Interviewer: The target is a DUF982 domain-containing protein from the Rhizobium/Agrobacterium group, possibly one domain of it: MSISWNIPVELQFPSSGRVSVSGPQEALDYLLAIWPTEDGELYMKCKAACMEALEGVTPVEEARTIFQSAAAEVGIGLGPNQVRPS

The starting design is a 93-residue minibinder: MEESLLEKYERLLQDMITRFKREIKKAKSAEDRRELAREYLEELQGYREEFLALAKASFKSEDPDDILSEEDIIRFLHLYHSYRNELEEIANE

Here is the predicted structure of the unmutated complex.
Amino acid sequence: MSISWNIPVELQFPSSGRVSVSGPQEALDYLLAIWPTEDGELYMKCKAACMEALEGVTPVEEARTIFQSAAAEVGIGLGPNQVRPS
Amino acid sequence: MEESLLEKYERLLQDMITRFKREIKKAKSAEDRRELAREYLEELQGYREEFLALAKASFKSEDPDDILSEEDIIRFLHLYHSYRNELEEIANE
């Protein structure tokens, strides 16, 4: 039962490199394990959205949009085109 | 020479997938293949839960032998997601 996004979200961690997040379950793993802050407004909203997407309550692409915003909030976000800065 | 926490969990995941690949060759039906993949997904979930608990403890760690760095956690999750995706493909075939 794999729930995934049409386009993965790319993250860039300062010391750990780049990861590709394919859906809300993977997003929750990163949010729970290593998110730089656990008290951001978008962090809390994103955890809820990803859980709701896994339950079928929220569209998976809505969770993706919120996850991108949560990543940007903590400075690790790469949008779909951010991989081309140079 | 001692195995780090990351190395321990990487070995556990590698051992799991190696066992799965041997056992899946013995499956005689598509439903047997799916059921086997589901059983291994449960084992994999257990390793995730254990590792994430250690990662949370490492955020407040007072024991240098149990410290997991950001890099360690990301490497584990990358490997975990790779094997989870492989198992899910078979569980849903």

Where do they meet?

Designer: Every structure and outcome here is a computed prediction, with no binding measurements behind it. The site centres on a target helix carrying acidic E26 and D29 alongside Y30, A33 and I34, with F13, S15 and S16 nearby.

The binder's third helix lies across this surface. Its E70, I73 and I74 cover the area around target F13 and I34, while L77 and H81 meet target D29 and Y30. Further along, binder R84 pairs with target E26, and E88 and N92 reach the target's N-terminus. From the second helix, R48 forms a salt bridge with target D29 and L52 rests on target A33. Each trial modifies the best design so far, the incumbent.

Interviewer: What does Y to I at position 83 of the binder do?

Designer: It leaves the predicted stability of the complex about the same. Neither side chain makes a lasting target contact from this spot on the third helix, so the starting design stays.

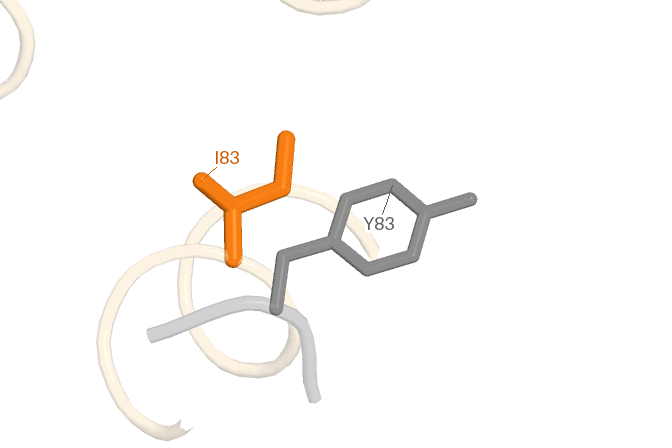
Y to I at position 83, with the old side chain gray and the new one orange; target residues, blue in close-ups, are too distant to appear here. Dashes in these pictures mark polar contacts in a single prediction; only those that persist from model to model count as bonds in the text.

Interviewer: And Y to L at position 80?

Designer: That is predicted to stabilize the complex greatly, and it becomes the incumbent. Tyrosine and leucine both only graze target D29, but contacts appear elsewhere: binder L52 meets target L32, E70 hydrogen bonds to the backbone of target S15, and R84 pairs with D29. Removing the bulky ring may let the helices settle more closely onto the target.

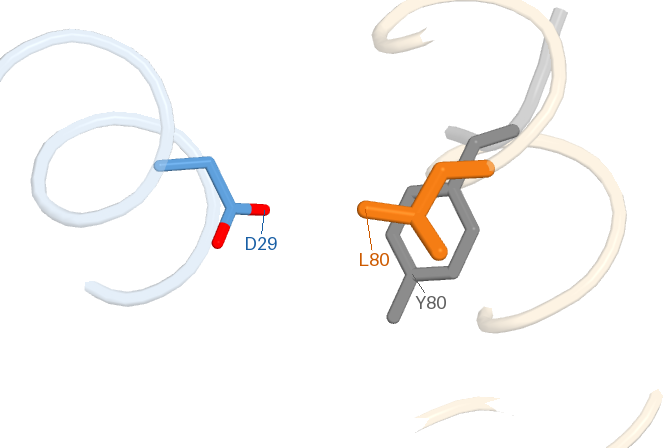
Y to L at position 80, with target D29.

Interviewer: What about L to F at position 80?

Designer: The design is far less likely to bind, by the model, so L80 stays. Phenylalanine brushes target D29 just as leucine does, so that contact doesn't explain it. Since both aromatics fare poorly, the ring itself seems a likelier problem than tyrosine's hydroxyl.

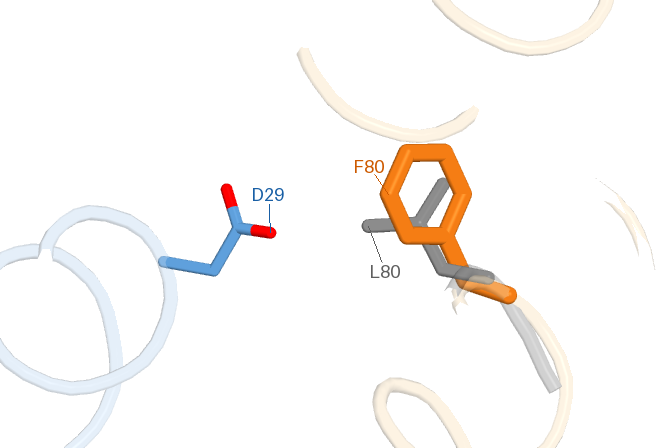
L to F at position 80, with target D29.

Interviewer: How does N to R at position 85 fare?

Designer: Binding is about as likely as before, by the model. Asparagine sits at the fringe of target S2 and E26, while arginine forms a salt bridge with E26. An exposed ion pair may gain little over contact with water. It isn't kept.

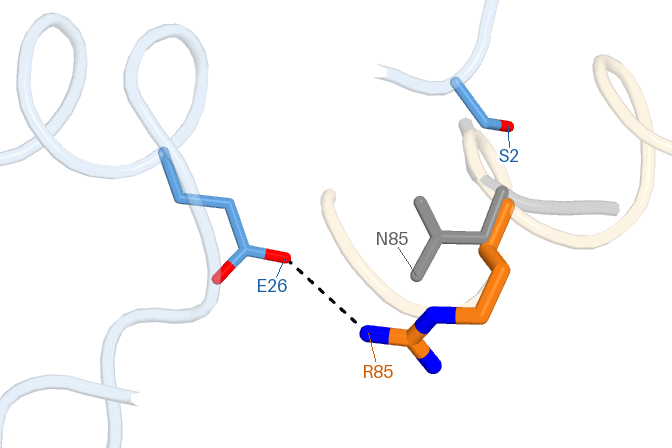
N to R at position 85, with target S2 and E26.

Interviewer: On the second helix, L to V at position 52?

Designer: Predicted stability hardly moves, and leucine stays. Valine is shorter but still lies against target L32 and A33, which apparently suffices for this small hydrophobic patch.

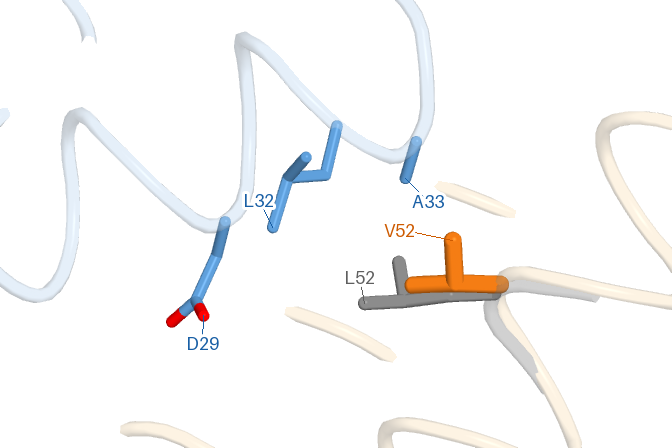
L to V at position 52, with target D29, L32 and A33.

Interviewer: What comes of E to S at position 71?

Designer: It is predicted neither to stabilize nor to destabilize the complex, and isn't adopted. A marginal contact with target S16 becomes a hydrogen bond from the binder's backbone, which needs no particular side chain.

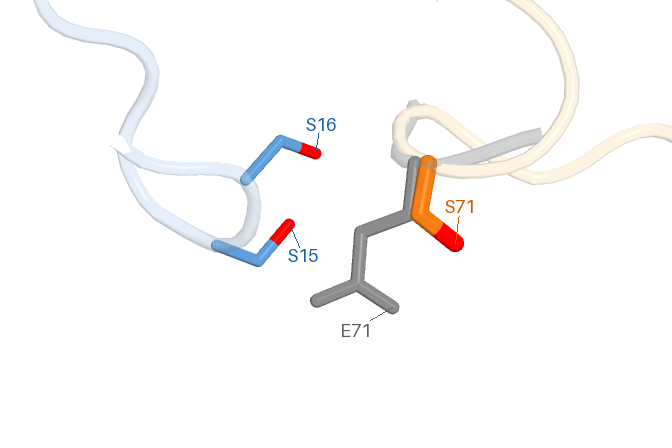
E to S at position 71, with target S15 and S16.

Interviewer: And L to E at position 77?

Designer: By the model, binding becomes far less likely. Leucine sits against target D29 and Y30 in the middle of the interface; with glutamate, the binder can't be placed reliably, so there are no new contacts to read. Burying a negative charge beside D29 is a plausible cause. L77 remains.

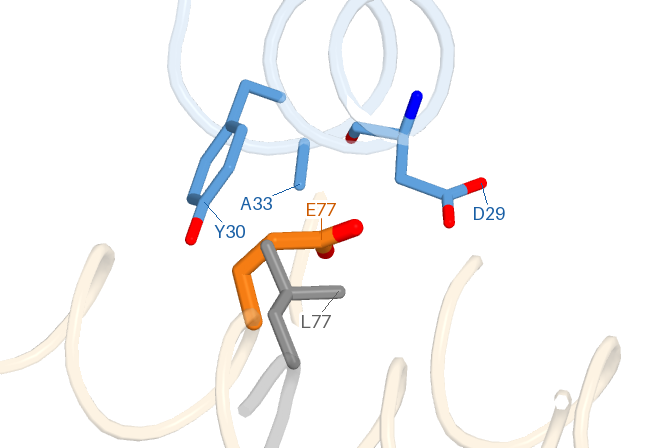
L to E at position 77, with target D29, Y30 and A33.

Interviewer: Near the binder's C-terminus, N to L at position 92?

Designer: The modelled complex is about equally stable. Leucine leans on target M1, which asparagine only skims, but a chain end is often mobile and may offer little grip. The incumbent stands.

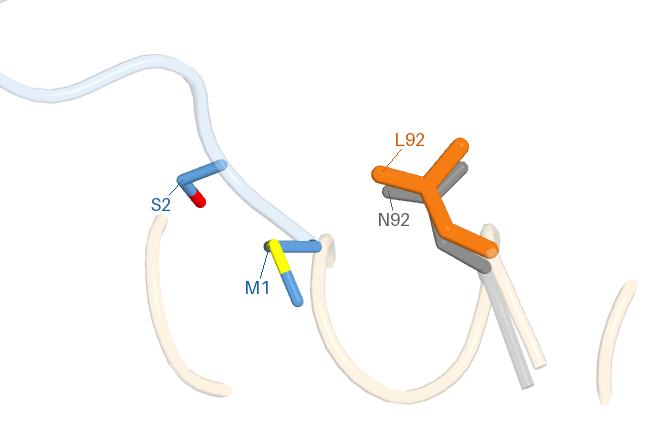
N to L at position 92, with target M1 and S2.

Interviewer: What about E to Y at position 70 together with E to D at position 88?

Designer: The pair is predicted to destabilize the complex severely and is dropped. E70 lies against target F13 and I34 and hydrogen bonds to the backbones and side chains of S15 and S16. Tyrosine retains only the I34 contact. The shorter D88 loses the hydrogen bond to target S2 and just reaches M1. A carboxylate suits those serines' hydrogen bond donors, so I suspect position 70, but neither substitution is tested alone.

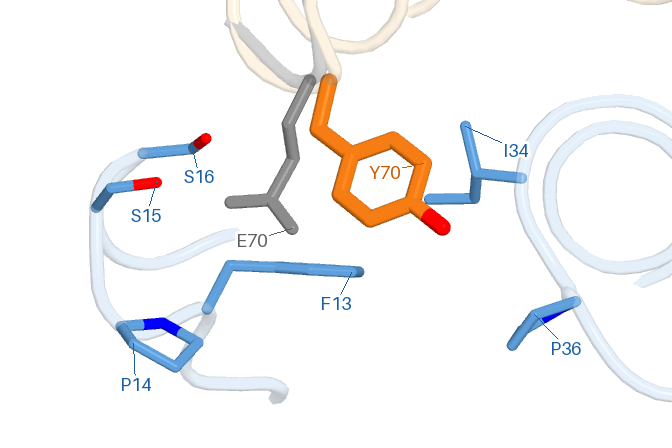
E to Y at position 70, with target residues including F13, S15, S16 and I34.

Interviewer: How about N to S at position 92?

Designer: The design is no more or less likely to bind, by the model, and asparagine stays. Serine gives up the faint contact with target M1. Taken with the leucine trial, this suggests the position contributes little.

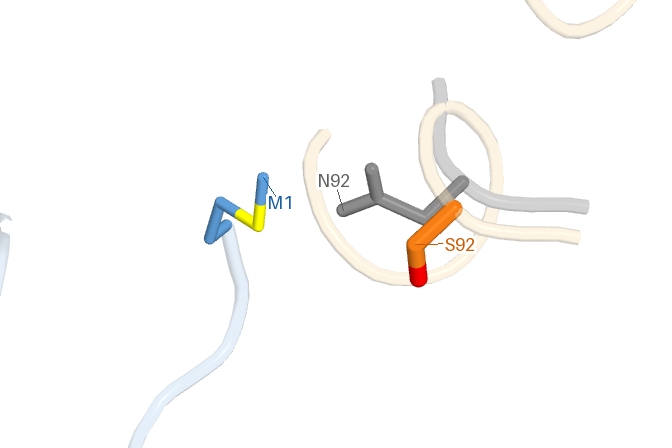
N to S at position 92, with target M1.

Interviewer: And R to N at position 84 with N to Y at position 85?

Designer: Together they leave predicted stability roughly level and aren't kept. R84's contact with target Q25 and salt bridge with D29 disappear, and neither new residue steadily engages the target. Binder R48 picks up Q25, while H81 stops resting on D29. R84 looks dispensable, though the rearrangement may partly compensate.

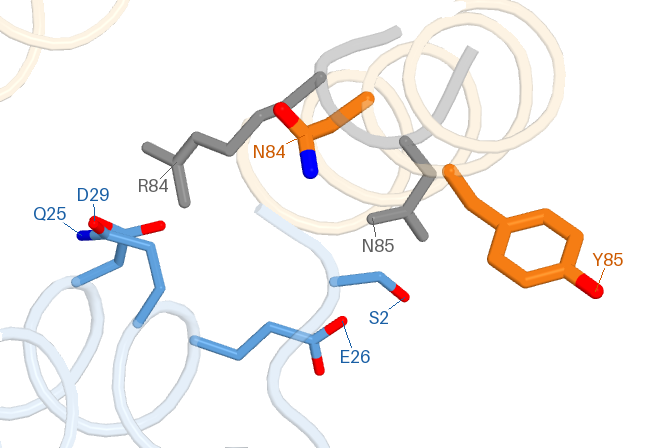
R to N at position 84 and N to Y at position 85, with target S2, Q25, E26 and D29.

Interviewer: What happens with E to S at position 71 plus L to K at position 80?

Designer: That design is much less likely to bind, by the model, so the incumbent holds. S71 again makes its backbone hydrogen bond to target S16. K80 forms a salt bridge with target D29, while binder R84 loses its own and E88 lets go of target S2. Because S71 alone is neutral, lysine is the likely cause. Even with an ion pair, a long charged side chain seems to fit here worse than leucine.

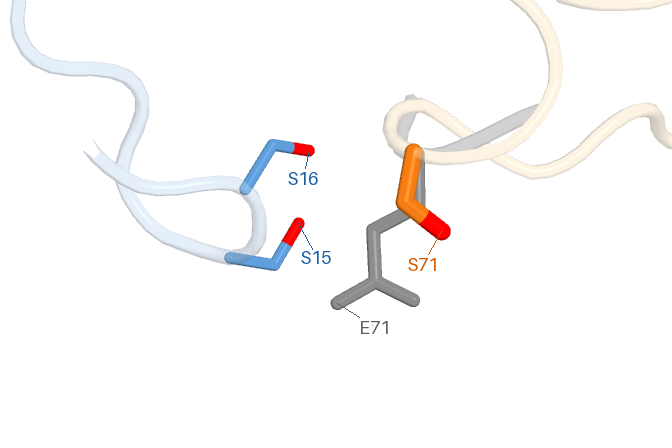
E to S at position 71, with target S15 and S16.

Interviewer: And E to D at position 71?

Designer: The predicted chance of binding is essentially unchanged, so glutamate stays. Aspartate makes the same backbone hydrogen bond to target S16 as serine, again suggesting the side chain matters little.

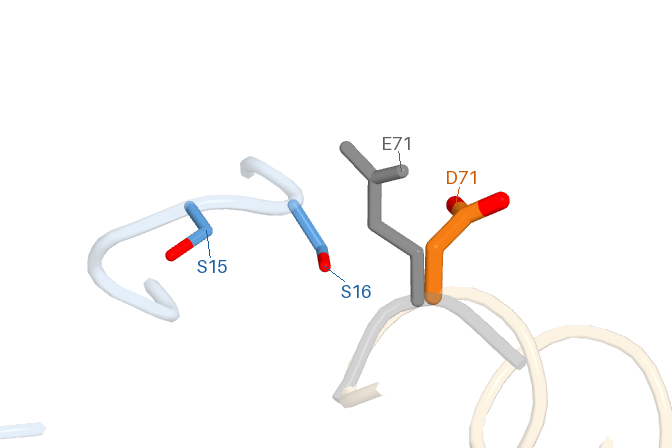
E to D at position 71, with target S15 and S16.

Interviewer: What does L to I at position 52 do?

Designer: It is predicted to stabilize the complex and is carried forward. Isoleucine contacts target L32, where leucine meets both L32 and A33, and binder K56 now rests on L32 too. Since valine is neutral, branching near the backbone isn't enough; that shape combined with leucine's size may seat the second helix better.

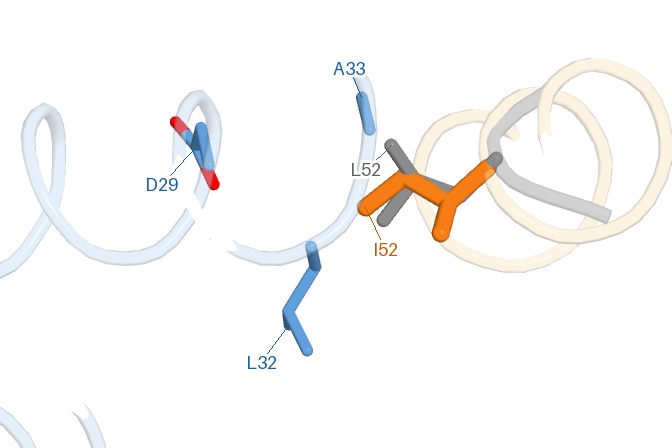
L to I at position 52, with target D29, L32 and A33.

Interviewer: How about K to R at position 56 with F to K at position 59?

Designer: The design is more likely to bind, by the model, and becomes the incumbent. Where K56 simply rests on target L32, arginine hydrogen bonds to its backbone and forms a salt bridge with target E38. F59 has no stable target contact, but lysine bonds to the backbone of target W35 and also pairs with E38. Binder E88 loses its bond to target S2. Both new residues offer positive charge and hydrogen bond donors near an acidic loop, so the credit belongs to the pair.

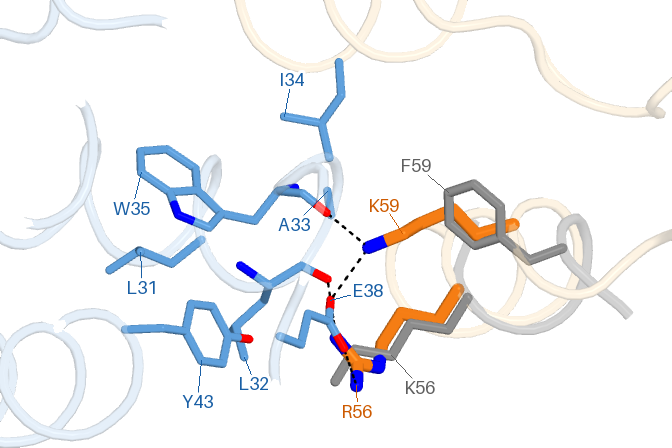
K to R at position 56 and F to K at position 59, with target residues including L32, W35 and E38.

Interviewer: And R to V at position 48 with I to T at position 74?

Designer: These are predicted to destabilize the complex sharply, and neither is kept. Valine can't form R48's salt bridge and scarcely reaches target D29. Threonine keeps I74's contacts with target F13 and V19 but trades I34 for S16, and binder E71 loses its backbone bond to S16. The missing charge, a smaller polar residue on a hydrophobic patch, or both could be responsible.

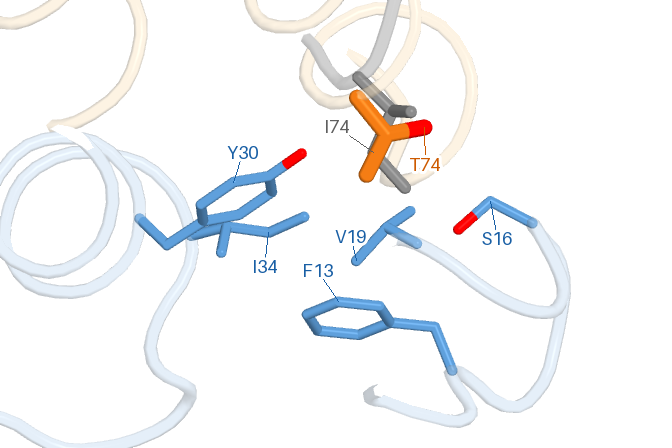
I to T at position 74, with target F13, S16, V19, Y30 and I34.

Interviewer: What about S to T at position 69?

Designer: Modelled stability stays much the same, and serine is retained. This position lies in the loop before the third helix, where neither residue holds a contact with the target.

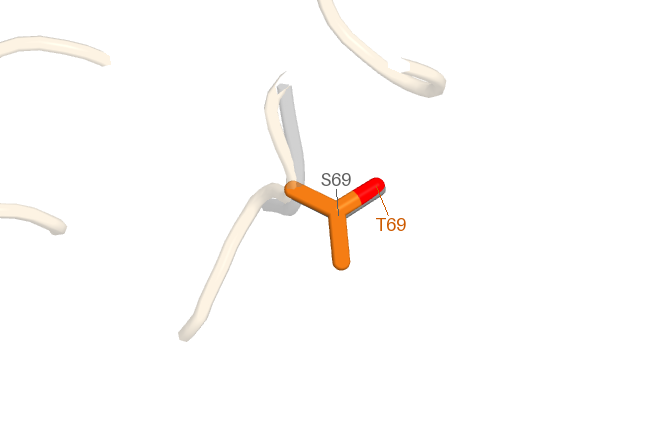
S to T at position 69, with no target residue near enough to draw.

Interviewer: How do R to M at position 48 and L to F at position 77 fare together?

Designer: They make binding far less likely, by the model, and are discarded. Methionine loses the salt bridge with target D29. Phenylalanine keeps leucine's contacts with D29 and Y30 and adds target A33, but binder A55 and I73 lose touch with A33, as if the ring props the helices away. Binder E88 regains target S2. Both trials that remove R48 fare badly, though each includes another substitution.

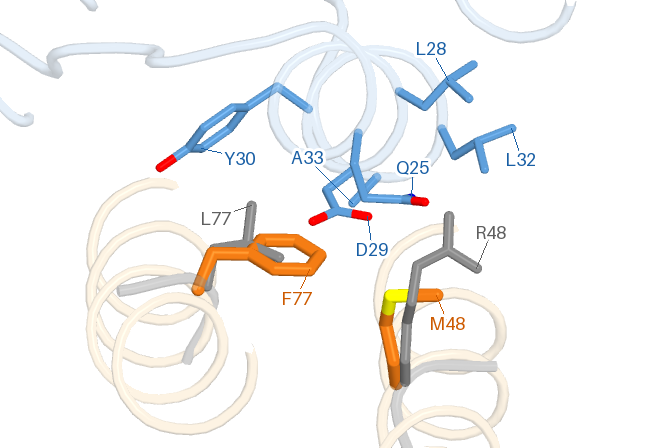
R to M at position 48 and L to F at position 77, with target residues including D29, Y30 and A33.

Interviewer: And R to P at position 56?

Designer: Proline is predicted to destabilize the complex, so R56 stays. The hydrogen bond to target L32 and salt bridge with E38 fade to glancing contacts, although binder E88 recovers its bond to target S2. Proline may also distort the helix, so the cost needn't come from lost contacts alone.

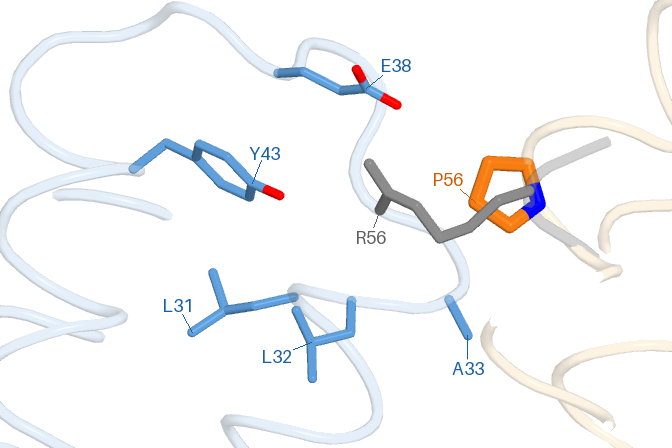
R to P at position 56, with target residues including L32 and E38.

Interviewer: Which design comes out best overall?

Designer: The one carrying Y to L at position 80, L to I at position 52, K to R at position 56 and F to K at position 59. By the model, it is far more likely to bind than the start, and its interface is confidently predicted. Its sequence is: MEESLLEKYERLLQDMITRFKREIKKAKSAEDRRELAREYLEELQGYREEFIALARASKKSEDPDDILSEEDIIRFLHLLHSYRNELEEIANE

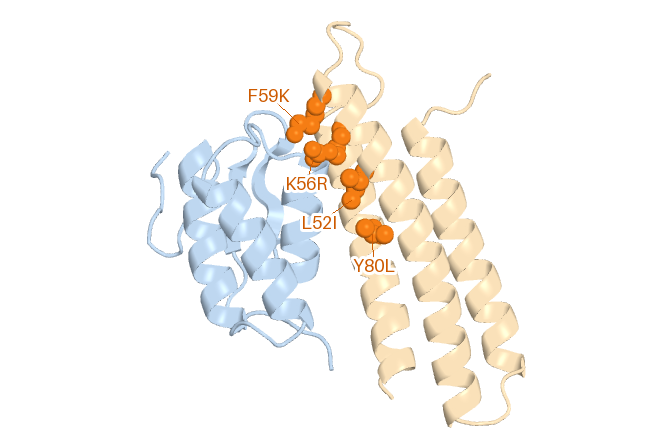
The whole final complex, with the target pale blue, the binder pale orange and side chains that differ from the start as orange spheres.

Interviewer: So what does this target want from a binder?

Designer: The predictions favor an aliphatic centre: leucine at 77 against target D29 and Y30, isoleucine at 52 by target L32 and A33, and leucine at 80, despite its slight direct contact. The best design also keeps I73 and I74 over the hydrophobic surface around target I34 and F13, and H81 against target D29 and Y30.

Around that centre, they favor charged residues with specific partners: R56 and K59 at target E38 and the nearby backbone, and probably R48 at target D29 and E70 at target S15 and S16. The evidence for positions 48, 59, 70 and 74 comes only from paired substitutions. Positions 69, 71, 83, 84, 85 and 92 tolerate the changes tried, and extra contacts there bring no clear predicted gain.

They disfavor aromatics or lysine at 80, glutamate at 77 and proline at 56, as well as the combinations that remove R48's positive charge or E70's carboxylate.